# Substitutions in an antibody Fv against a helix-turn-helix-domain protein

The target was a helix-turn-helix-domain containing protein from sordariomyceta.

Target sequence: MSSITVYDAVIPLFINGLKTFDHILSKAEEYAKANNIDANTYPEARLVEDQLPLTFQVQNATKTVKTNVGRLTGVELEPFENKEKTIEDLHKRIEEALDLLSKVDAATVNAKADDQVDLPIFGGKTLKVSAKEAALSHGVPNFFFHLNAGYAILRSKGVPVGKADYLGSFLNH

Starting Fv, numbered sequentially along each chain: VH: QVQLVQSGAEVKKPGASVKVSCKAFGYTFTDHDLHWVRQAPGQGLEWVGWIDISDGDTKYAQKFQGRVTMTRDTSISTAYMELSRLRSDDTAVYYCAREKDIQGEPFLDVWGQGTMVTVSS VL: DIQMTQSPSSVSASVGDRVTIACRASQDTGGYVNWYQQRPGKAPQLLIYADRFLKSGVPSRFSGSGSGTDFTLTINSLQPEDFATYYCQQDHKGILTFGGGTKLEIK

Structure prediction before any mutation:
Amino acid sequence: MSSITVYDAVIPLFINGLKTFDHILSKAEEYAKANNIDANTYPEARLVEDQLPLTFQVQNATKTVKTNVGRLTGVELEPFENKEKTIEDLHKRIEEALDLLSKVDAATVNAKADDQVDLPIFGGKTLKVSAKEAALSHGVPNFFFHLNAGYAILRSKGVPVGKADYLGSFLNH
Amino acid sequence: QVQLVQSGAEVKKPGASVKVSCKAFGYTFTDHDLHWVRQAPGQGLEWVGWIDISDGDTKYAQKFQGRVTMTRDTSISTAYMELSRLRSDDTAVYYCAREKDIQGEPFLDVWGQGTMVTVSS
Amino acid sequence: DIQMTQSPSSVSASVGDRVTIACRASQDTGGYVNWYQQRPGKAPQLLIYADRFLKSGVPSRFSGSGSGTDFTLTINSLQPEDFATYYCQQDHKGILTFGGGTKLEIK
Repeated sequence: MSSITVYDAVIPLFINGLKTFDHILSKAEEYAKANNIDANTYPEARLVEDQLPLTFQVQNATKTVKTNVGRLTGVELEPFENKEKTIEDLHKRIEEALDLLSKVDAATVNAKADDQVDLPIFGGKTLKVSAKEAALSHGVPNFFFHLNAGYAILRSKGVPVGKADYLGSFLNH
Repeated sequence: QVQLVQSGAEVKKPGASVKVSCKAFGYTFTDHDLHWVRQAPGQGLEWVGWIDISDGDTKYAQKFQGRVTMTRDTSISTAYMELSRLRSDDTAVYYCAREKDIQGEPFLDVWGQGTMVTVSS
Repeated sequence: DIQMTQSPSSVSASVGDRVTIACRASQDTGGYVNWYQQRPGKAPQLLIYADRFLKSGVPSRFSGSGSGTDFTLTINSLQPEDFATYYCQQDHKGILTFGGGTKLEIK
């Protein structure tokens, strides 16, 4: 049995999490069609007035992926444009992030795992940490924060998603 | 209901110090950080610094480092900015502004009315 | 440090017009931009946060967009109360930077 590498601990979680996000968006479209709902009301849906809508959750989940791929590979990547308005736009953004992840080389990630990077944190402070620490202590938790927020928004709108929909991508390697 | 109320206008001579107050109303003072921003007559907005209301930590713009001190008194929900060794180009309206953060995205959602500080011979 | 450049510095327009104000960051921080409105003699007020989200109570004729280093504020169908100065702002590593302002005047 081989040991778990930094690549193994991070990149598959991002891939499978994005597949989950894409799947629950598709479930939202199915639900909307079956119930005569305009699915394009979901991108602006929020849990509460002072939390950001579904579009922001997808945008930050994918931004978190791209930021951490850049750290782990040493490549400066172009930021996403935040232009999404429709569910189709959200699918396309997720597909772009999945395409990026499919091209990440495991040997490169594992060789650069100890490289020092800047990690901005709350209060205007910046930590100097390894790329693996940035990914494991911030990137992965932050990604799932936004995935879970997106899930909760859709569930609050009646979309019939549960743990089977959430965990399916992670269990079907 | 949420409001920041600042002390009145000040006239100072070069070399003096000024201390501007900013009293918070309608929210839990320690839940939000504060920024100080100034605006010289006819000019744009310039950041002076920030204070973490809960622990008193501060960060100042480089040009004010060594001349500005930001403090707070949580018992009376009041923040202070003191600027020393005043010169004529410190003449400006000084604003306090509350930071709000939504899911990691900070912005200044409530501003005080401003305090005019005039530095002249 | 980041510099924010606004253009134009002033613009003359009529009620009902559409106006676009640009803001450019000196480098791409991956960060978002906030927009503030300042009416003559008044303190600034938050208008838009995180590039494009309207503060509660801000009319839908205001919109924001942008990415990388290029950000815009658009006002559709100007109203008399919209004649003010507009500032963009970015937070980078806890340091706030404001654009130079765009004064919107009645033609």

All structures and binding outcomes here were predicted computationally, and none was measured in an assay.

## CDR-H3 and the VL loops

The first mutant combined VH glutamate 105 to aspartate, in CDR-H3, with VL tyrosine 49 to phenylalanine, in the framework. Glu105 had rested against target Phe56, and Tyr49 against target Leu52. This mutant was predicted to stick less well than the starting design, which remained the incumbent. It could not be placed reliably on the target, so the loss could not be traced to either the shorter acid or the missing hydroxyl.

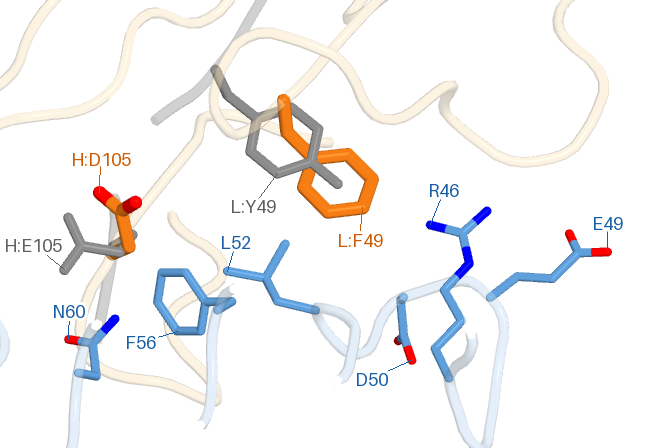
VL tyrosine 49 to phenylalanine and VH glutamate 105 to aspartate, with old side chains in gray, new ones in orange and target residues, including Leu52 and Phe56, in blue. The close-ups each come from a single predicted structure, whose polar contacts are dashed; the text goes by what most predictions agree on, which may be fewer bonds.

Next came VH lysine 100 to tyrosine, where the CDR-H3 lysine had only grazed target Asp50. Predicted binding deteriorated sharply. No dependable structure emerged, and so slight an original contact did not explain the drop.

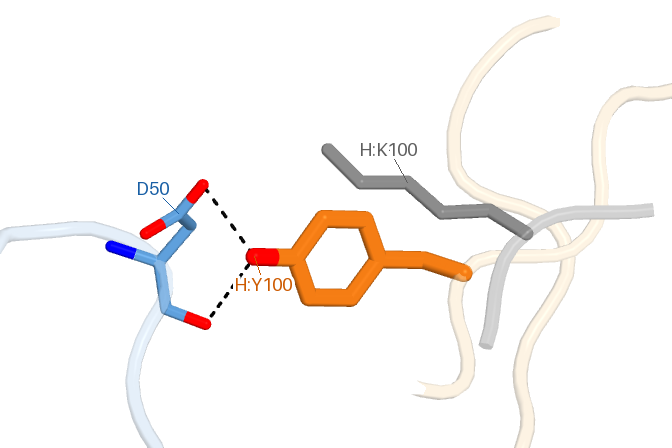
VH lysine 100 to tyrosine beside target Asp50.

VH proline 106 to valine, in CDR-H3, was paired with VL glycine 31 to asparagine, in CDR-L1. Neither old residue had touched the target consistently. Following these substitutions, predicted binding was enhanced, and the mutant became the incumbent. VL Asn31 hydrogen-bonded to target Lys63. VH Val106 made no lasting contact, but nearby VH Gln103 and Glu105 gained packing against target Gln51 and Leu52, respectively. The new hydrogen bond, a resettled CDR-H3 or both could have been responsible.

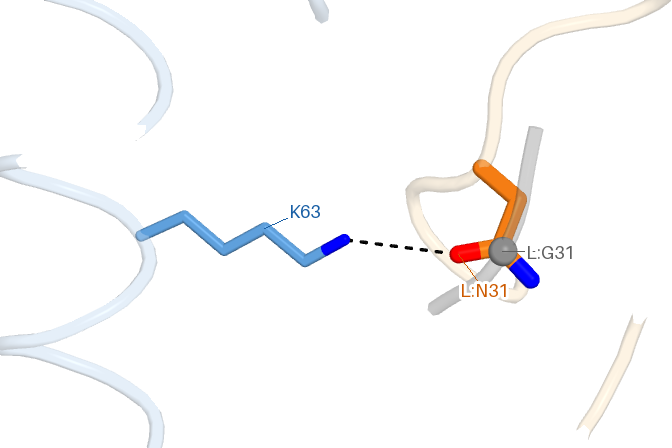
VL glycine 31 to asparagine beside target Lys63.

VL arginine 52 to tryptophan replaced a CDR-L2 residue that had formed a salt bridge with target Glu44. Its computed effect was to reduce binding greatly relative to the incumbent. The complex was too uncertain to read, though a broad, rigid indole may simply not have fitted where a flexible chain had.

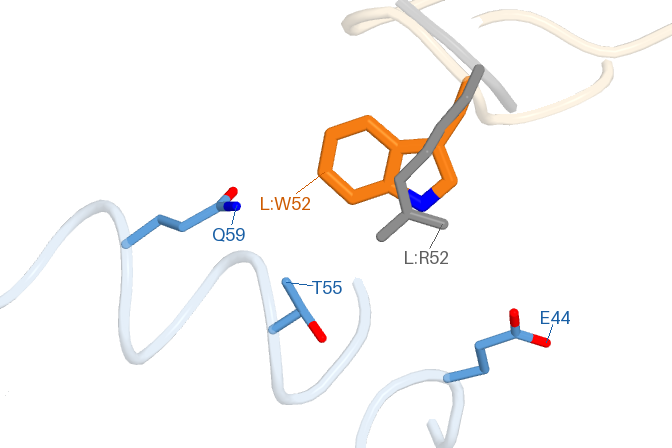
VL arginine 52 to tryptophan near target Glu44, Thr55 and Gln59.

VH isoleucine 102 to leucine came with VL phenylalanine 53 to arginine. Ile102, in CDR-H3, had lain along target Asp50, Gln51 and Leu52, while Phe53, in CDR-L2, had covered target Leu52 and Pro53. The predicted outcome was a large loss of binding, with no trustworthy placement. Both substitutions altered nonpolar packing around target Leu52, so either could have done the damage.

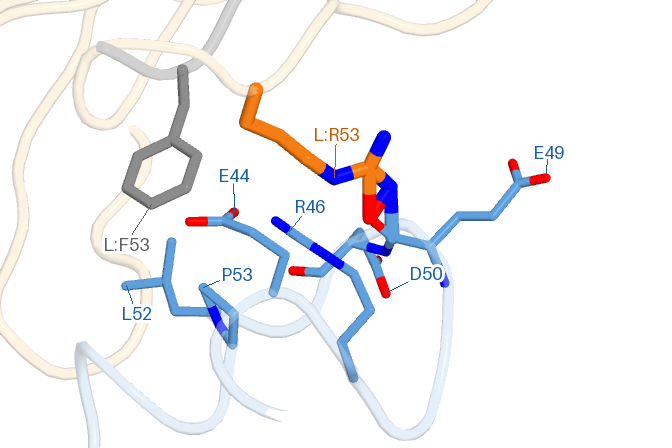
VL phenylalanine 53 to arginine near target Glu44, Arg46, Leu52 and Pro53.

## CDR-H2 and the target loop around Asp50

VH lysine 59 to methionine changed a CDR-H2 residue that had hydrogen-bonded to the backbone of target Gly124. If tested, this mutant would be expected to come out level with the incumbent, and it was not kept. Met59 packed against the same glycine, suggesting that simple contact served about as well as the hydrogen bond.

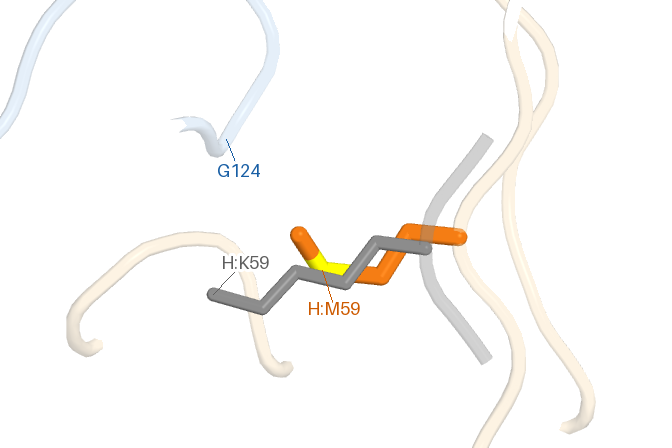
VH lysine 59 to methionine beside target Gly124.

Another mutant joined VH isoleucine 102 to histidine with VL serine 56 to asparagine. Ile102 had packed along target Asp50 through Leu52, whereas Ser56, in CDR-L2, had merely brushed target Glu49. The pair was predicted to bind far more weakly than the incumbent and yielded no reliable complex. Both mutants that replaced VH Ile102 had now fared badly, hinting that its branched, nonpolar shape mattered, although neither isolated it.

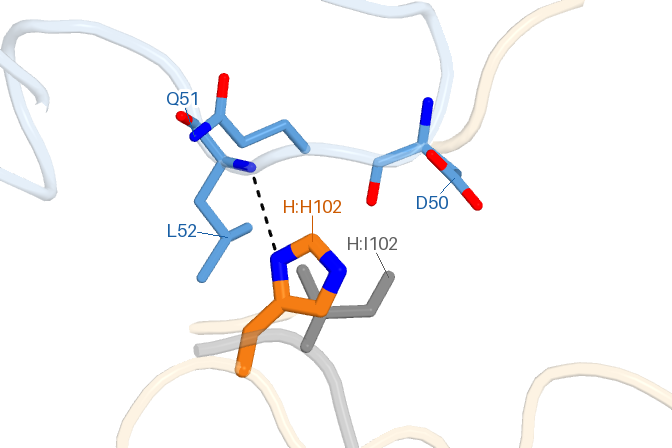
VH isoleucine 102 to histidine beside target Asp50, Gln51 and Leu52.

VH lysine 100 to tyrosine then returned, alongside VL leucine 96 to tryptophan in CDR-L3. Lys100 had just reached target Asp50, and Leu96 had made no persistent contact. Modelled binding improved, and both substitutions were carried forward. Tyr100 still only skimmed target Asp50 and Trp96 found no stable partner, although VL Ser67 regained an earlier contact with target Glu81. These contacts explained little. Since the tyrosine alone had hurt the starting design, its effect presumably depended on VL Trp96 or on the substitutions already adopted.

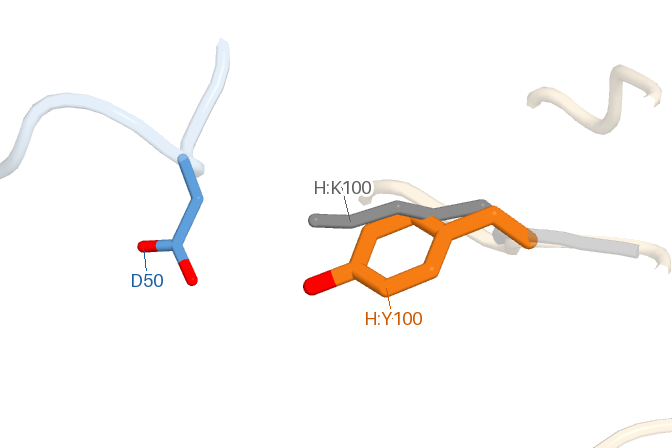
VH lysine 100 to tyrosine, shown with target Asp50.

Within CDR-H2, VH aspartate 52 to arginine accompanied VH lysine 59 to glutamine. Asp52 had formed a salt bridge with target Lys125, and Lys59 had bonded to the target Gly124 backbone. After these substitutions, predicted binding was reduced. Arg52 put a positive charge beside target Lys125, which also lost its salt bridge to VH Asp55, and Gln59 scarcely reached target Gly124. Repulsion seemed the likelier cause, because methionine had already replaced the hydrogen bond at VH 59 without evident cost.

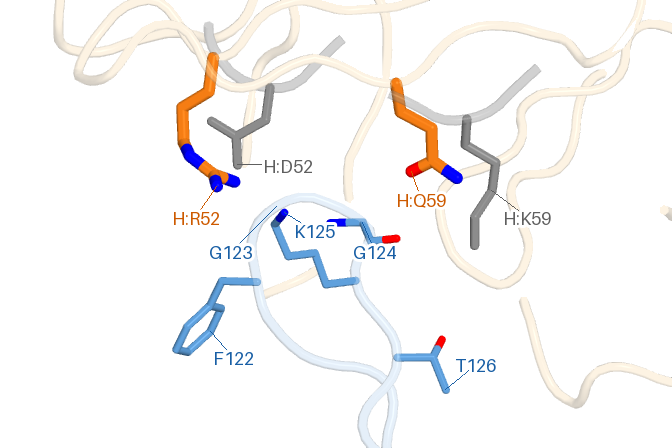
VH aspartate 52 to arginine and lysine 59 to glutamine along target Phe122 through Thr126.

## CDR-L1, CDR-L2 and the target strand around Lys125

VH tryptophan 50 to methionine, in CDR-H2, was combined with VL glycine 30 to tyrosine, in CDR-L1. Trp50 had lain against target Gly123 and Lys125, and the Gly30 backbone had hydrogen-bonded to target Asn82. What this did to computed binding was cut it severely. Met50 hardly reached target Gly123. Tyr30 packed against target Pro79 and made hydrogen bonds to target Lys63 and the Leu77 backbone, but CDR-H3 lost packing against target Gln51, Leu52 and Phe56. Removing the indole, or shifting the Fv to accommodate the tyrosine, may have outweighed the new contacts.

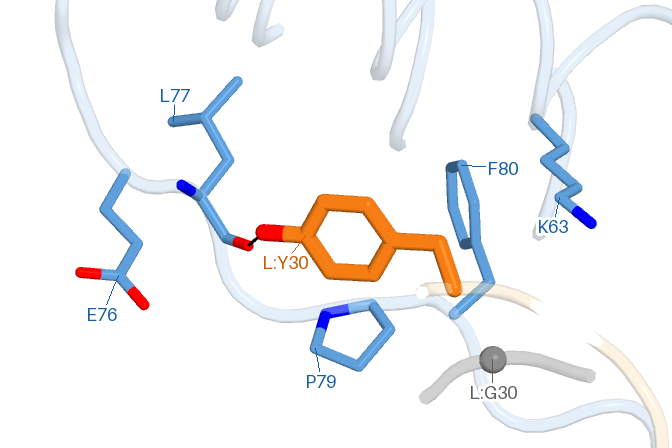
VL glycine 30 to tyrosine near target Lys63, Leu77 and Pro79.

VL phenylalanine 53 to isoleucine replaced the ring that had covered target Leu52 and Pro53. The result was a predicted gain in binding and a new incumbent. Ile53 sat against target Pro53 and Phe56, so the smaller, branched side chain probably fitted this hydrophobic patch better. The salt bridge between VL Arg52 and target Glu44 disappeared, suggesting that it was dispensable.

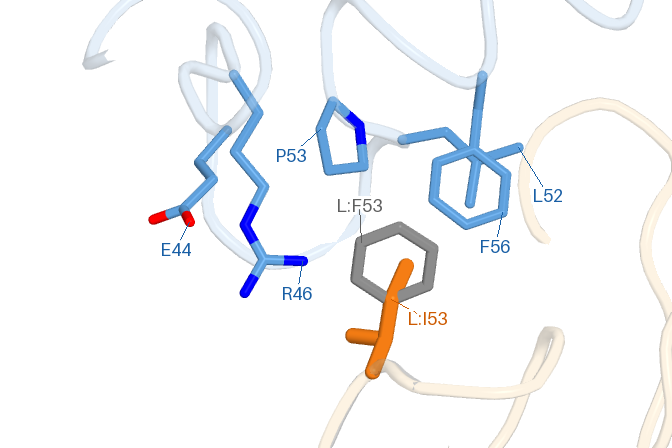
VL phenylalanine 53 to isoleucine near target Leu52, Pro53 and Phe56.

VH aspartate 52 to tyrosine arrived with VL aspartate 28 to tryptophan. The VH aspartate had packed and paired with target Lys125, while the VL aspartate, in CDR-L1, had sat near the like-charged target Glu81. This mutant was expected to come out ahead if tested, and it became the incumbent. Tyr52 spread over target Phe122, Gly123 and Lys125, and Trp28 over target Glu78, Pro79 and Glu81. Broader packing and relief of repulsion plausibly repaid the lost salt bridge, but the credit could not be divided.

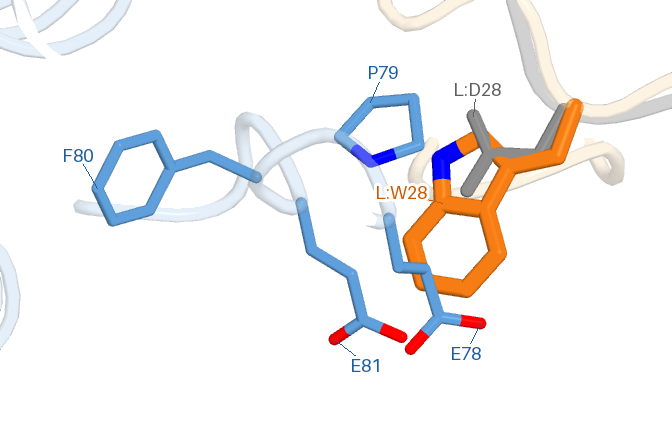
VL aspartate 28 to tryptophan along target Glu78 through Glu81.

## The target's Leu52 patch and Glu81 loop

VH tyrosine 52 to lysine was paired with VH glutamine 103 to alanine. Tyr52 had covered the target strand. Gln103, in CDR-H3, had packed against target Gln51, Leu52 and Phe145 while hydrogen-bonding to target Gln57 and the Leu52 backbone. The mutant was predicted to stick far worse than the incumbent. Lys52 held no steady contact, Ala103 only brushed target Leu52 and His146, and VH Asp55 lost its salt bridge to target Lys125. Losing the glutamine's hydrogen bonds and placing another cation at VH 52 were both plausible causes.

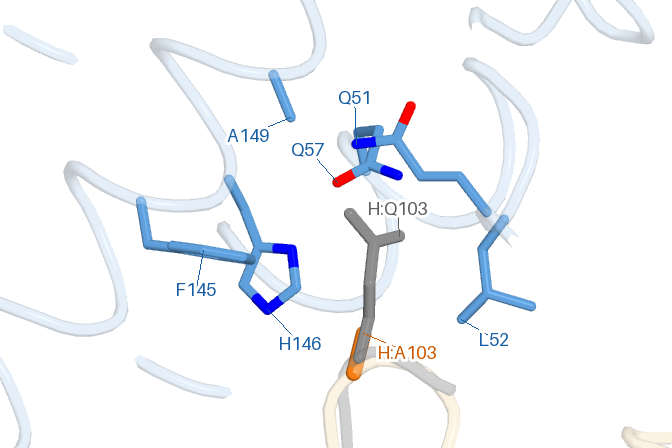
VH glutamine 103 to alanine among target Gln51, Leu52, Gln57, Phe145 and His146.

VL tryptophan 28 to arginine came with VL arginine 52 to leucine. Trp28 had rested on target Glu78, Pro79 and Glu81, and Arg52 by then on target Phe56. Predicted binding remained comparable, so the incumbent stayed. Arg28 kept the packing and added salt bridges to both glutamates, plus a hydrogen bond to the target Pro79 backbone. VL Leu52 still met target Phe56. Preserved packing may have been enough at both sites, or a gain at one may have masked a loss at the other.

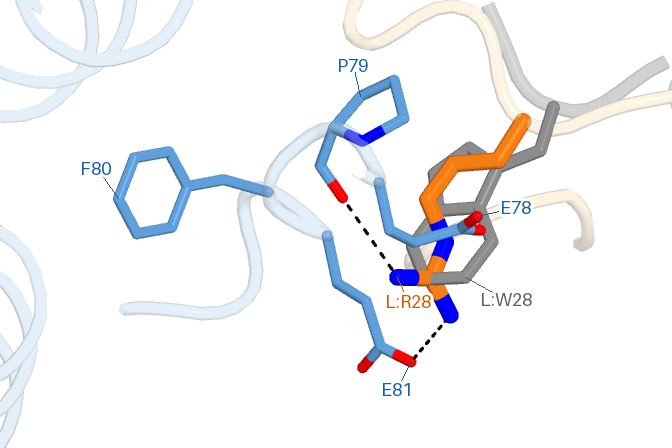
VL tryptophan 28 to arginine along target Glu78 through Glu81.

VH glutamate 105 to proline changed a residue that now made only glancing contact with target Leu52 and Asn60. Following this substitution, modelled binding was reduced. Pro105 packed against target Leu52 and Phe56, and further contacts appeared elsewhere, so the contacts did not account for the loss. Proline may have constrained CDR-H3 unfavorably.

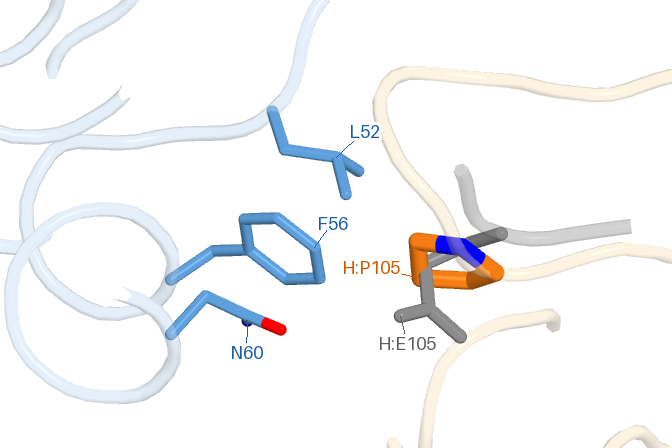
VH glutamate 105 to proline near target Leu52, Phe56 and Asn60.

VH tyrosine 100 to valine replaced a side chain that, in the incumbent, hydrogen-bonded to target Asp50. It did essentially nothing to predicted binding and was not adopted. Val100 had no consistent contact, implying that the hydrogen bond contributed little.

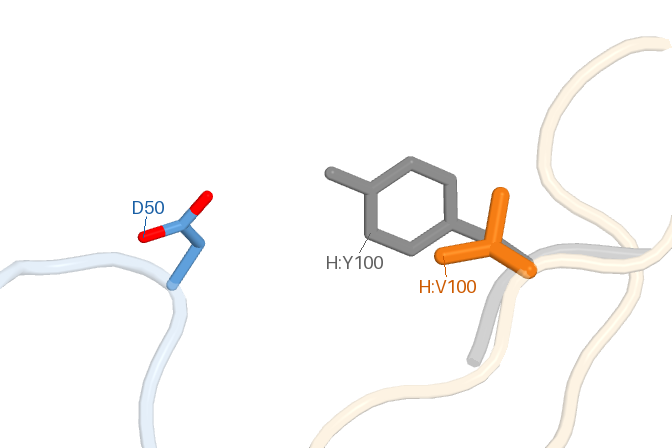
VH tyrosine 100 to valine beside target Asp50.

## The whole interface

The best design carried VH Tyr52, Tyr100 and Val106 with VL Trp28, Asn31, Ile53 and Trp96. It was predicted to bind far better than the starting Fv, with a confidently modelled interface.

Its sequence: VH: QVQLVQSGAEVKKPGASVKVSCKAFGYTFTDHDLHWVRQAPGQGLEWVGWIYISDGDTKYAQKFQGRVTMTRDTSISTAYMELSRLRSDDTAVYYCAREYDIQGEVFLDVWGQGTMVTVSS VL: DIQMTQSPSSVSASVGDRVTIACRASQWTGNYVNWYQQRPGKAPQLLIYADRILKSGVPSRFSGSGSGTDFTLTINSLQPEDFATYYCQQDHKGIWTFGGGTKLEIK

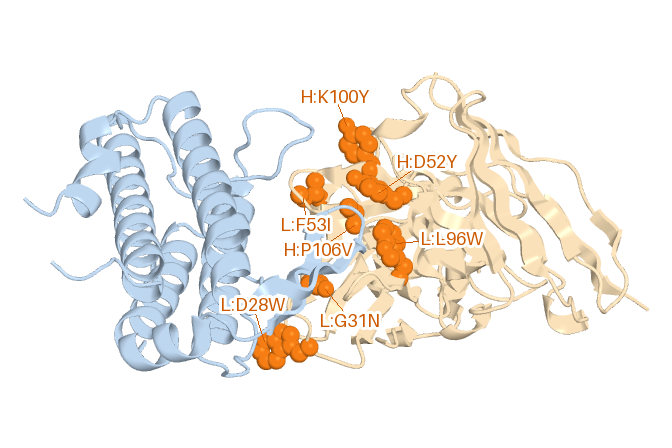
The final complex, with the target in pale blue, the Fv in pale orange and side chains that differ from the start as orange spheres.

Around target Leu52, Pro53 and Phe56, the predictions favored branched hydrophobic residues at VH 102 and VL 53, with VH Gln103 supplying hydrogen bonds and VL Tyr32 also meeting target Phe56. Of these, only VL Ile53 was isolated as a gain. On the target strand from Phe122 to Lys125, they favored aromatics at VH 50 and 52 and an acid at VH 55. In CDR-L1, they favored a large residue at VL 28, tryptophan or arginine, against target Glu78 through Glu81, with glycine retained at VL 30 and asparagine at VL 31 facing target Lys63.

The predictions disfavored tryptophan at VL 52, proline at VH 105, and mutants that put a positive charge at VH 52 or VL 53 or replaced VH Trp50, Ile102 or Gln103. Overall, they favored keeping the CDR-H3 anchors intact while improving the packing around them.